The target is subunit F of the vacuolar H+-transporting two-sector ATPase from Methanospirillum.

Target sequence: MKVALLASRRMVMGFLLGGVHRGYVCEDAEASRAHLDACLKDSDIGIILVTRTVASMIPDRIHDVKSSSDLIPVISVIPDVPEPGPFCTG

The binder starts as this antibody Fv: VH: EVQLVESGGGLVQPGGSLRLSCAASGFNFDDSFIHWVRQAPGKGLEWVAVIVPDLGYTAYADSVKGRFTISADTSKNTAYLQMNSLRAEDTAVYYCARSTVEFEMAIDYWGQGTLVTVSS VL: DIQMTQSPSSLSASVGDRVTITCRASQDIDDLEAWYQQKPGKAPKLLIYSTDDLASGVPSRFSGSGSGTDFTLTISSLQPEDFATYYCQQKYNGRLTFGQGTKVEIK

Predicted complex (target, then binder):
């Protein structure tokens, strides 16, 4: 089961080094919706992490997916990371 | 056009130090992952280290951790590999390489490499 | 330890042959792979990313497939310029791991 992150470029880059399986840069509503829909079609993804900023761009789509209780993966809305810190693996 | 130009390779004794440079151009350095990948003579590819230049996030292969330090100067679009406590098994061609999020960190551009020889 | 094992280590084939190279991860840690071609004295070149996406300018005779621990690179009709060593690559915890390489020689 894999974890995907929909977030800003800086957050995606840091989290990929931290071991998140998939990262998708979401800089506008169109990209955010397309990436979310792609994640929903990927049967390997069990958890989709969406930042508050990304969720605020596509609130109707997030609501639609969350209200569909028969579907995997789980969507979790998380805070945006406010500052870049050391985000190293190993 | 994307370019990565390595420099600083040479002959060094075991236990010595060497600093490699990678001058980058033709792309947004700050939005990229910059890697060092090495290849010992007649051998395969071995990933060494990665940096996110603007953010300073790094990761290292276990074989070099504690001995090598990757760094970047974003004002010069240049990455560095500081290699300390060098060993004979560190002898290789060292490639500077770029990856992006859009290609799932796959390396889409490589430099031509610089040779490091560690021998007594 | 995560290891990438390529098979075969080397092969010889004729122009026009279909060639398949396999890559096996020691465990299923990420299902996305890249493939690289390296000619003697040259830097590697990206062929395939995300398991089955062709990099820009790569001929359509190259294709990738796979999932889980088992991945393949296929050359549908081998050409003289395809003489090279091929490497698979996977990502785990932000670290990249390469297979040991497969040398393809043209008869």
């Amino acid at each position: 089961m894999k974890v995907a992150l929909l977030a800003s470029r800086r957050m995606v880059m840091g989290f990929l080094l931290g071991g998140v399986h998939r990262g998708y840069v979401c800089e506008d509503a169109e990209a955010s919706r397309a990436h979310l829909d792609a994640c929903l079609k990927d049967s390997d993804i069990g958890i989709i992490l969406v930042t508050r900023t990304v969720a605020s761009m596509i609130p109707d789509r997030i609501h639609d997916v969350k209200s569909s209780s028969d579907l995997i993966p789980v969507i979790s809305v998380i805070p945006d990371v406010p500052e870049p810190g050391p985000f190293c693996t190993g | 056009e994307v370019q990565l130009v390595e420099s600083g390779g040479g002959l060094v004794q075991p236990g010595g130090s060497l600093r490699l440079s990678c001058a980058a151009s033709g792309f947004n350095f700050d939005d990229s992952f910059i890697h060092w990948v090495r290849q010992a003579p007649g051998k395969g590819l071995e990933w060494v280290a990665v940096i996110v230049p603007d953010l300073g996030y790094t990761a290292y292969a276990d074989s070099v951790k504690g001995r090598f330090t990757i760094s970047a100067d974003t004002s010069k679009n240049t990455a560095y590999l500081q290699m300390n406590s060098l060993r004979a098994e560190d002898t290789a061609v060292y490639y500077c390489a770029r990856s992006t999020v859009e290609f799932e960190m796959a390396i889409d551009y490589w430099g031509q490499g610089t040779l490091v020889t560690v021998s007594s | 330890d995560i290891q990438m094992t390529q098979s075969p280590s080397s092969l010889s084939a004729s122009v026009g042959d279909r060639v398949t190279i396999t890559c096996r991860a020691s465990q299923d840690i990420d299902d996305l792979e890249a493939w690289y071609q390296q000619k003697p004295g040259k830097a590697p070149k990206l062929l395939i990313y995300s398991t089955d996406d062709l990099a820009s300018g790569v001929p359509s005779r190259f294709s990738g497939s796979g999932s889980g621990t088992d991945f393949t690179l296929t050359i549908s009709s081998l050409q003289p310029e395809d003489f090279a060593t091929y490497y698979c690559q996977q990502k785990y915890n932000g670290r990249l791991t390469f297979g040991q390489g497969t040398k393809v020689e043209i008869k």

The site combines a helical stretch of the target, from Arg9 to Leu17, with the following loop and strand, through Val25, and nearby Lys2. It offers hydrophobic side chains, including Met13, Leu16 and Leu17, alongside positively charged Arg9, Arg10 and Arg22. Numbering runs sequentially along each chain.

Each mutant is compared with the parent sequence, meaning the best design so far. All structures and outcomes here are computed predictions, with no experimental check.

## Mutant 1: positions 55 and 92

Heavy-chain p.Leu55Thr with light-chain p.Tyr92Lys ranks worse than the starting design. Heavy-chain Leu55, in CDR-H2, rests against target Arg10, whereas the shorter threonine finds no lasting partner. Light-chain position 92, in CDR-L3, holds no steady contact either way. Lost packing against the arginine is a plausible cause, though the two edits cannot be separated.

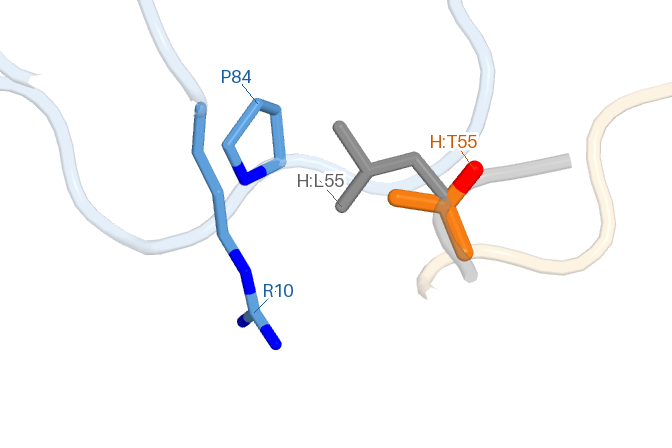
Heavy-chain p.Leu55Thr with target Arg10 and Pro84, showing the old side chain in gray, the new in orange and target residues in blue. The close-ups each come from a single predicted structure, whose polar contacts are dashed; the text goes by what most predictions agree on, which may be fewer bonds.

## Mutant 2: positions 57 and 94

With heavy-chain p.Tyr57Ala and light-chain p.Gly94Thr, the modelled interface deteriorates. The CDR-H2 tyrosine lies against target Gly14 and Phe87, while alanine only grazes target Leu17. The new CDR-L3 threonine packs against that leucine and hydrogen-bonds to its backbone, but the pose shifts, and the gain apparently does not make up for the missing ring.

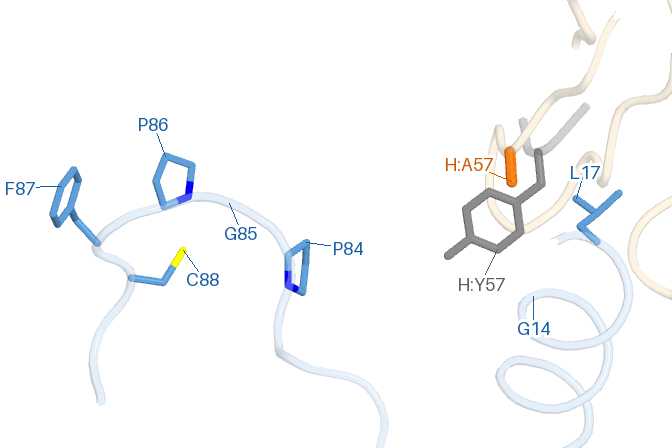
Heavy-chain p.Tyr57Ala with target Gly14, Leu17 and Phe87.

## Mutant 3: positions 30, 54 and 55

Heavy-chain p.Asp30Ile, p.Asp54Asn and p.Leu55Ile together lower computed binding. In CDR-H2, neutral Asn54 trades a salt bridge with target Arg10 for a hydrogen bond and packing, while Ile55 still touches the arginine. CDR-H1 position 30 loses a faint contact with target Met13, and the binder shifts. The lost charge pair is a likely contributor.

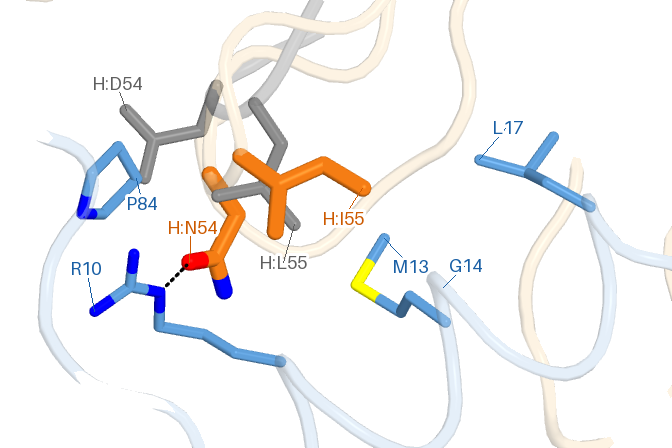
Heavy-chain p.Leu55Ile and p.Asp54Asn with target Arg10 and Met13.

## Mutant 4: positions 32 and 104

Heavy-chain p.Ser32Tyr plus p.Glu104Arg is predicted to stabilize the complex, and both edits enter the parent sequence. Position 32, in CDR-H1, only brushes target Met13 before and after. In CDR-H3, Glu104 hardly reaches target Arg22, but Arg104 packs against it despite their like charges. Arginines can stack their flat ends, which may offset the repulsion. Heavy-chain Asp54 also gains packing against target Arg10.

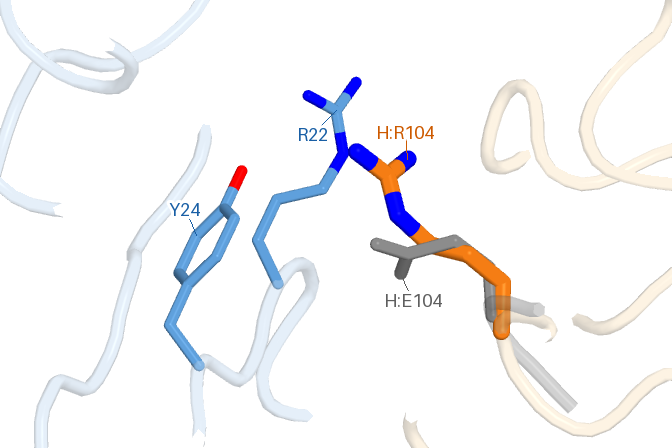
Heavy-chain p.Glu104Arg with target Arg22 and Tyr24.

## Mutant 5: positions 33, 54 and 55

The mutant carrying heavy-chain p.Phe33Tyr, p.Asp54Glu and p.Leu55Ile ranks far worse. Phe33, in CDR-H1, covers target Met13, Leu16 and Leu17; tyrosine adds a hydrogen bond to the Met13 backbone but gives up Leu16. Heavy-chain Glu54 keeps the salt bridge, and Ile55 retains target Arg10 while losing Pro84. Heavy-chain Val50 and Val52 lose their hold on the helix, suggesting that these conservative edits disturb a close hydrophobic fit.

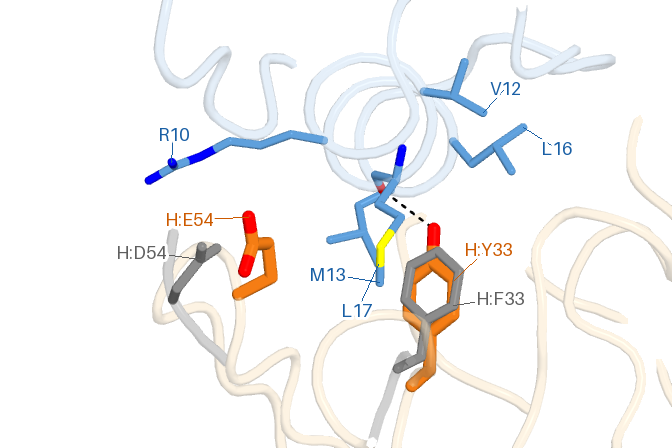
Heavy-chain p.Phe33Tyr and p.Asp54Glu with target Arg10, Met13, Leu16 and Leu17.

## Mutant 6: positions 32 and 55

Heavy-chain p.Tyr32Phe and p.Leu55Phe are expected to make a weaker binder. Phe32 skims target Met13 just as tyrosine does. Heavy-chain Phe55 keeps leucine's contacts with target Arg10 and Pro84 and adds Glu83. The contacts do not explain the decline.

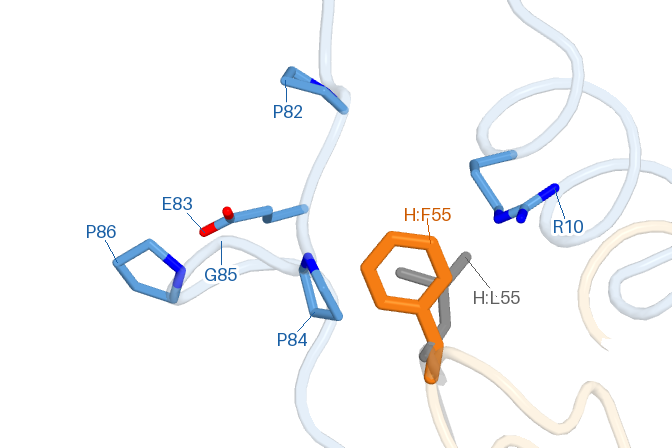
Heavy-chain p.Leu55Phe with target Arg10, Glu83 and Pro84.

## Mutant 7: positions 54 and 100

After heavy-chain p.Asp54Tyr and p.Thr100His, computed binding goes down sharply. No reliable pose emerges, so the new contacts are unknown. Tyrosine cannot reproduce the aspartate's salt bridge to target Arg10, and histidine adds bulk in CDR-H3 where threonine only grazes target Arg9. Either could contribute.

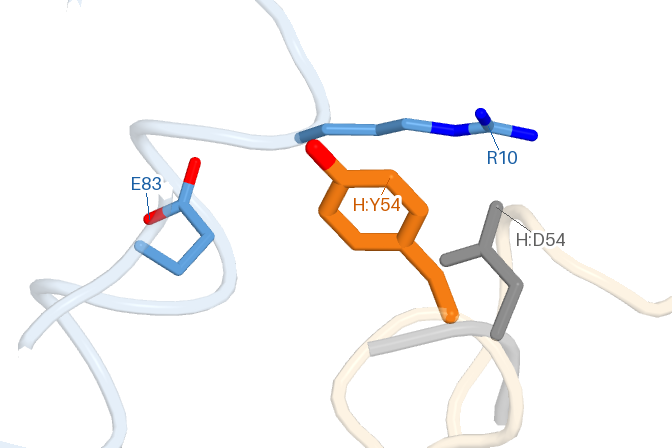
Heavy-chain p.Asp54Tyr with target Arg10 and Glu83.

## Mutant 8: positions 28 and 55

Heavy-chain p.Asn28Thr with p.Leu55Ser is predicted to destabilize the complex. Position 28, in CDR-H1, has no stable contact in either form. Small, polar Ser55 loses leucine's packing against target Arg10 and Pro84, which may outweigh a new hydrogen bond from heavy-chain Arg104 to target Tyr24.

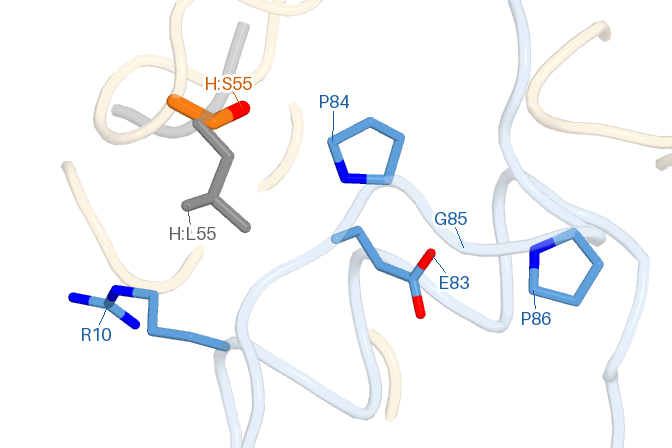
Heavy-chain p.Leu55Ser with target Arg10 and Pro84.

## Mutant 9: positions 54, 58 and 91

Combining heavy-chain p.Asp54Asn and p.Thr58Ile with light-chain p.Lys91Arg gives a mutant that ranks worse. The salt bridge to target Arg10 gives way to a hydrogen bond from the asparagine's backbone. Heavy-chain position 58 loses a glancing contact with target Leu17, as does light-chain position 91 with target Leu16, Val20 and His21. As in mutant 3, removing the negative charge may be costly.

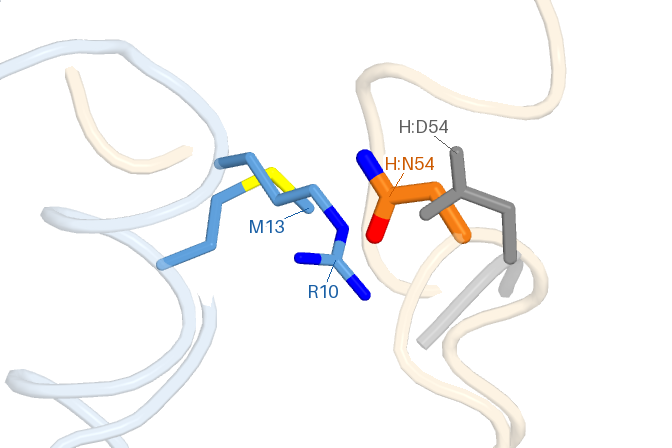
Heavy-chain p.Asp54Asn with target Arg10 and Met13.

## Mutant 10: positions 55, 93 and 94

With heavy-chain p.Leu55Thr and light-chain p.Asn93Ser and p.Gly94Thr, the modelled interface deteriorates badly. Heavy-chain Thr55 lets go of target Arg10 and Pro84. In CDR-L3, Ser93 loses faint contacts with target Leu17 and Gly19, while Thr94 settles against that leucine. Heavy-chain Val50 and Val52 lose target Leu17 and Met13 respectively, so the added bulk may compete with existing helix packing.

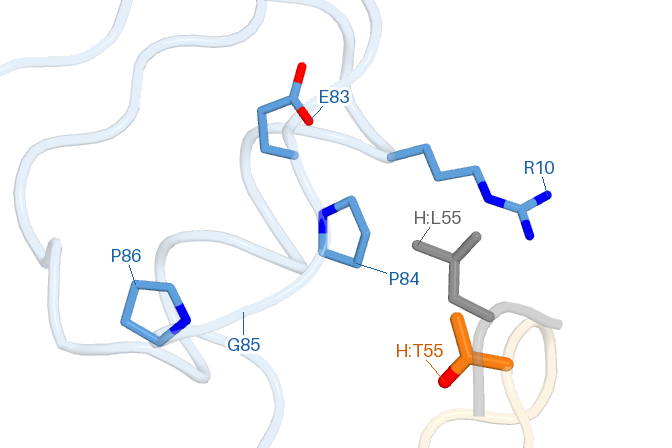
Heavy-chain p.Leu55Thr with target Arg10, Glu83 and Pro84.

## Mutant 11: positions 50 and 31

Heavy-chain p.Val50Ile and light-chain p.Asp31Glu are expected to give a much weaker binder. The CDR-L1 glutamate preserves the salt bridge to target Arg22. In CDR-H2, valine packs against target Leu17, yet the larger isoleucine scarcely meets it. Heavy-chain Phe33, Val52 and Tyr57 also lose helix contacts, although CDR-H3 gains some. This fit seems sensitive to even small increases in size.

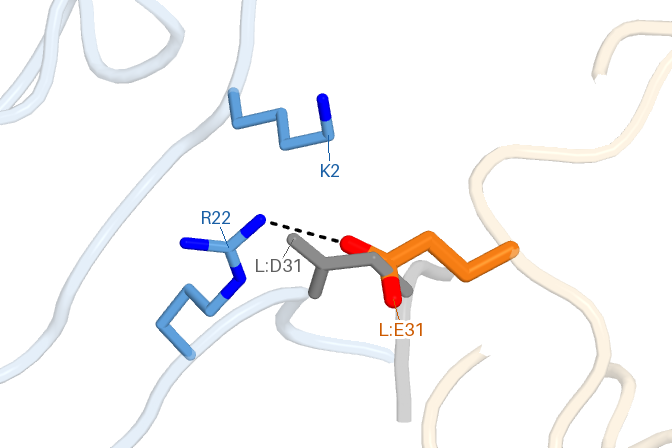
Light-chain p.Asp31Glu with target Lys2 and Arg22.

## Mutant 12: positions 55 and 104

Heavy-chain p.Leu55Ser with the reversion p.Arg104Glu ranks worse. Serine again loses target Arg10 and Pro84, and glutamate makes no steady contact with target Arg22 despite its opposite charge. A new salt bridge between light-chain Asp30 and target Lys2 apparently cannot replace the lost packing.

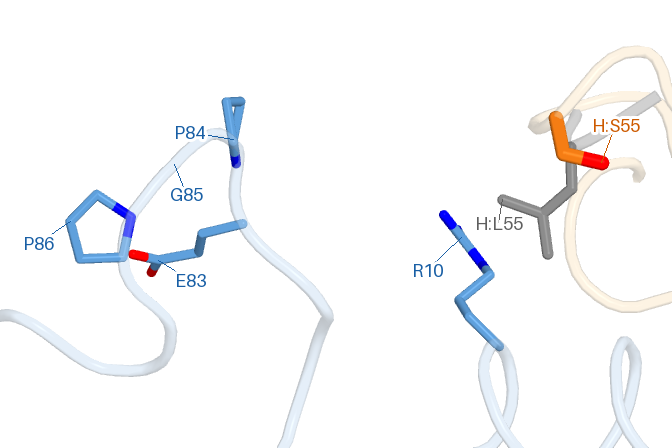
Heavy-chain p.Leu55Ser with target Arg10, Glu83 and Pro84.

## Mutant 13: positions 57, 32 and 92

With heavy-chain p.Tyr57Gln and light-chain p.Leu32Gly and p.Tyr92Lys, computed binding goes up, and all three edits are carried forward. Glutamine stays against target Gly14 and adds a hydrogen bond to its backbone, which glycine's lack of a side chain leaves accessible. Neither light-chain position has a steady contact before or after, but light-chain Gly94 gains a backbone-to-backbone hydrogen bond with target Leu16. These bonds may outweigh heavy-chain Val101 losing that same leucine.

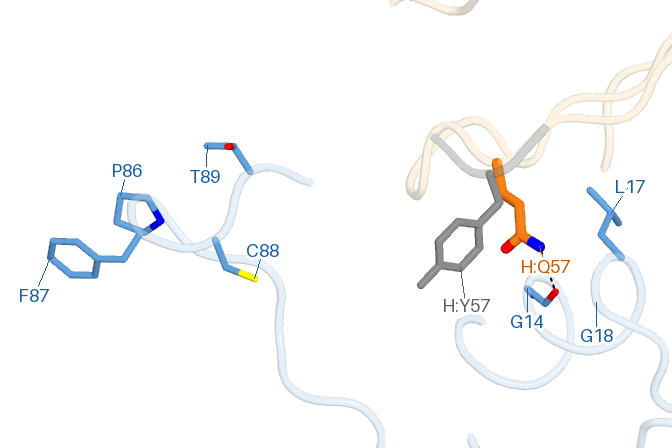
Heavy-chain p.Tyr57Gln with target Gly14, Leu17 and Phe87.

## Mutant 14: positions 55 and 33

Heavy-chain p.Leu55Thr and light-chain p.Glu33Leu improve the modelled interface, and both join the parent sequence. Unlike in mutants 1 and 10, threonine keeps the packing against target Arg10. Position 33, in CDR-L1, has no lasting target contact with either side chain.

Elsewhere, heavy-chain Arg104 leaves its close approach to the charge of target Arg22 and hydrogen-bonds to the backbone of target Gly23. Light-chain Lys91 likewise bonds to the backbone of target His21. Removing the glutamate may free these positive side chains, though that edit is never tested alone.

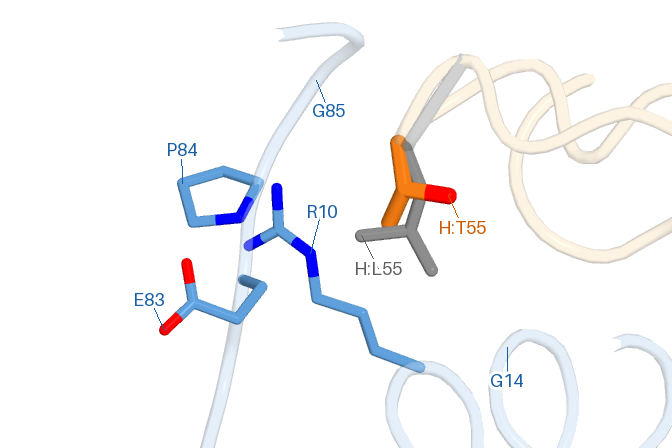
Heavy-chain p.Leu55Thr with target Arg10, Gly14 and Pro84.

## Mutant 15: positions 31 and 33

Heavy-chain p.Asp31Val and p.Phe33Pro are predicted to destabilize the complex severely, leaving no trustworthy pose. In the parent sequence, the aspartate lies against target Arg9 and the phenylalanine spans target Met13, Leu16 and Leu17. Proline removes that aromatic surface and may also distort CDR-H1.

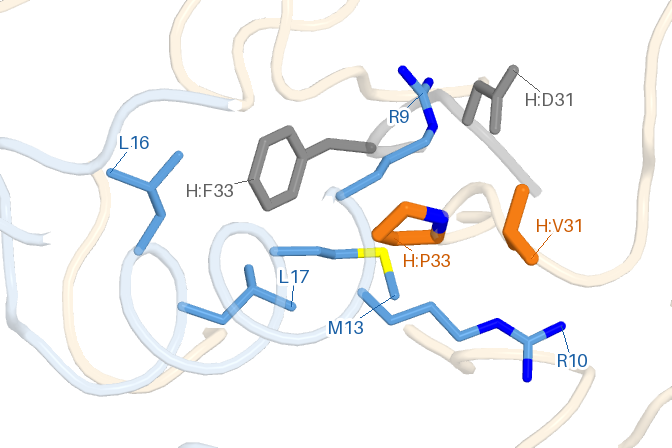
Heavy-chain p.Phe33Pro and p.Asp31Val with target Arg9, Met13, Leu16 and Leu17.

## The final design and what the target favors

The best design is mutant 14, which ranks far better than the start and has a confidently predicted interface. It carries heavy-chain p.Ser32Tyr, p.Leu55Thr, p.Tyr57Gln and p.Glu104Arg, plus light-chain p.Leu32Gly, p.Glu33Leu and p.Tyr92Lys.

Final sequence: VH: EVQLVESGGGLVQPGGSLRLSCAASGFNFDDYFIHWVRQAPGKGLEWVAVIVPDTGQTAYADSVKGRFTISADTSKNTAYLQMNSLRAEDTAVYYCARSTVEFRMAIDYWGQGTLVTVSS VL: DIQMTQSPSSLSASVGDRVTITCRASQDIDDGLAWYQQKPGKAPKLLIYSTDDLASGVPSRFSGSGSGTDFTLTISSLQPEDFATYYCQQKKNGRLTFGQGTKVEIK

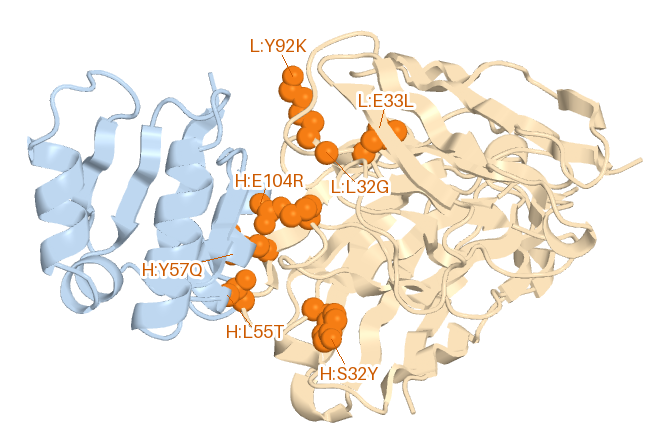
The final complex, with the target in pale blue, the binder in pale orange and side chains that differ from the start as orange spheres.

The predictions favor a snug hydrophobic center. Heavy-chain Phe33, Val50, Val52 and Met105 together cover target Met13, Leu16 and Leu17, while heavy-chain Val101 meets target Val12 and Val25. Around this center they favor acidic side chains: heavy-chain Asp54 and Glu102 pair with target Arg10 and Arg9, and light-chain Asp28 and Asp31 with target Lys2 and Arg22.

They also favor long polar side chains that reach the target's backbone, as heavy-chain Gln57 and Arg104 and light-chain Lys91 do. Heavy-chain position 55 depends on context, with leucine or threonine serving when it stays against target Arg10.

Because every mutant combines edits, the cautions are inferences. The predictions argue against replacing heavy-chain Phe33 or Asp54, even conservatively, and against enlarging heavy-chain Val50 or light-chain Gly94. They also disfavor shrinking heavy-chain positions 55 and 57 until they lose their packing against the target.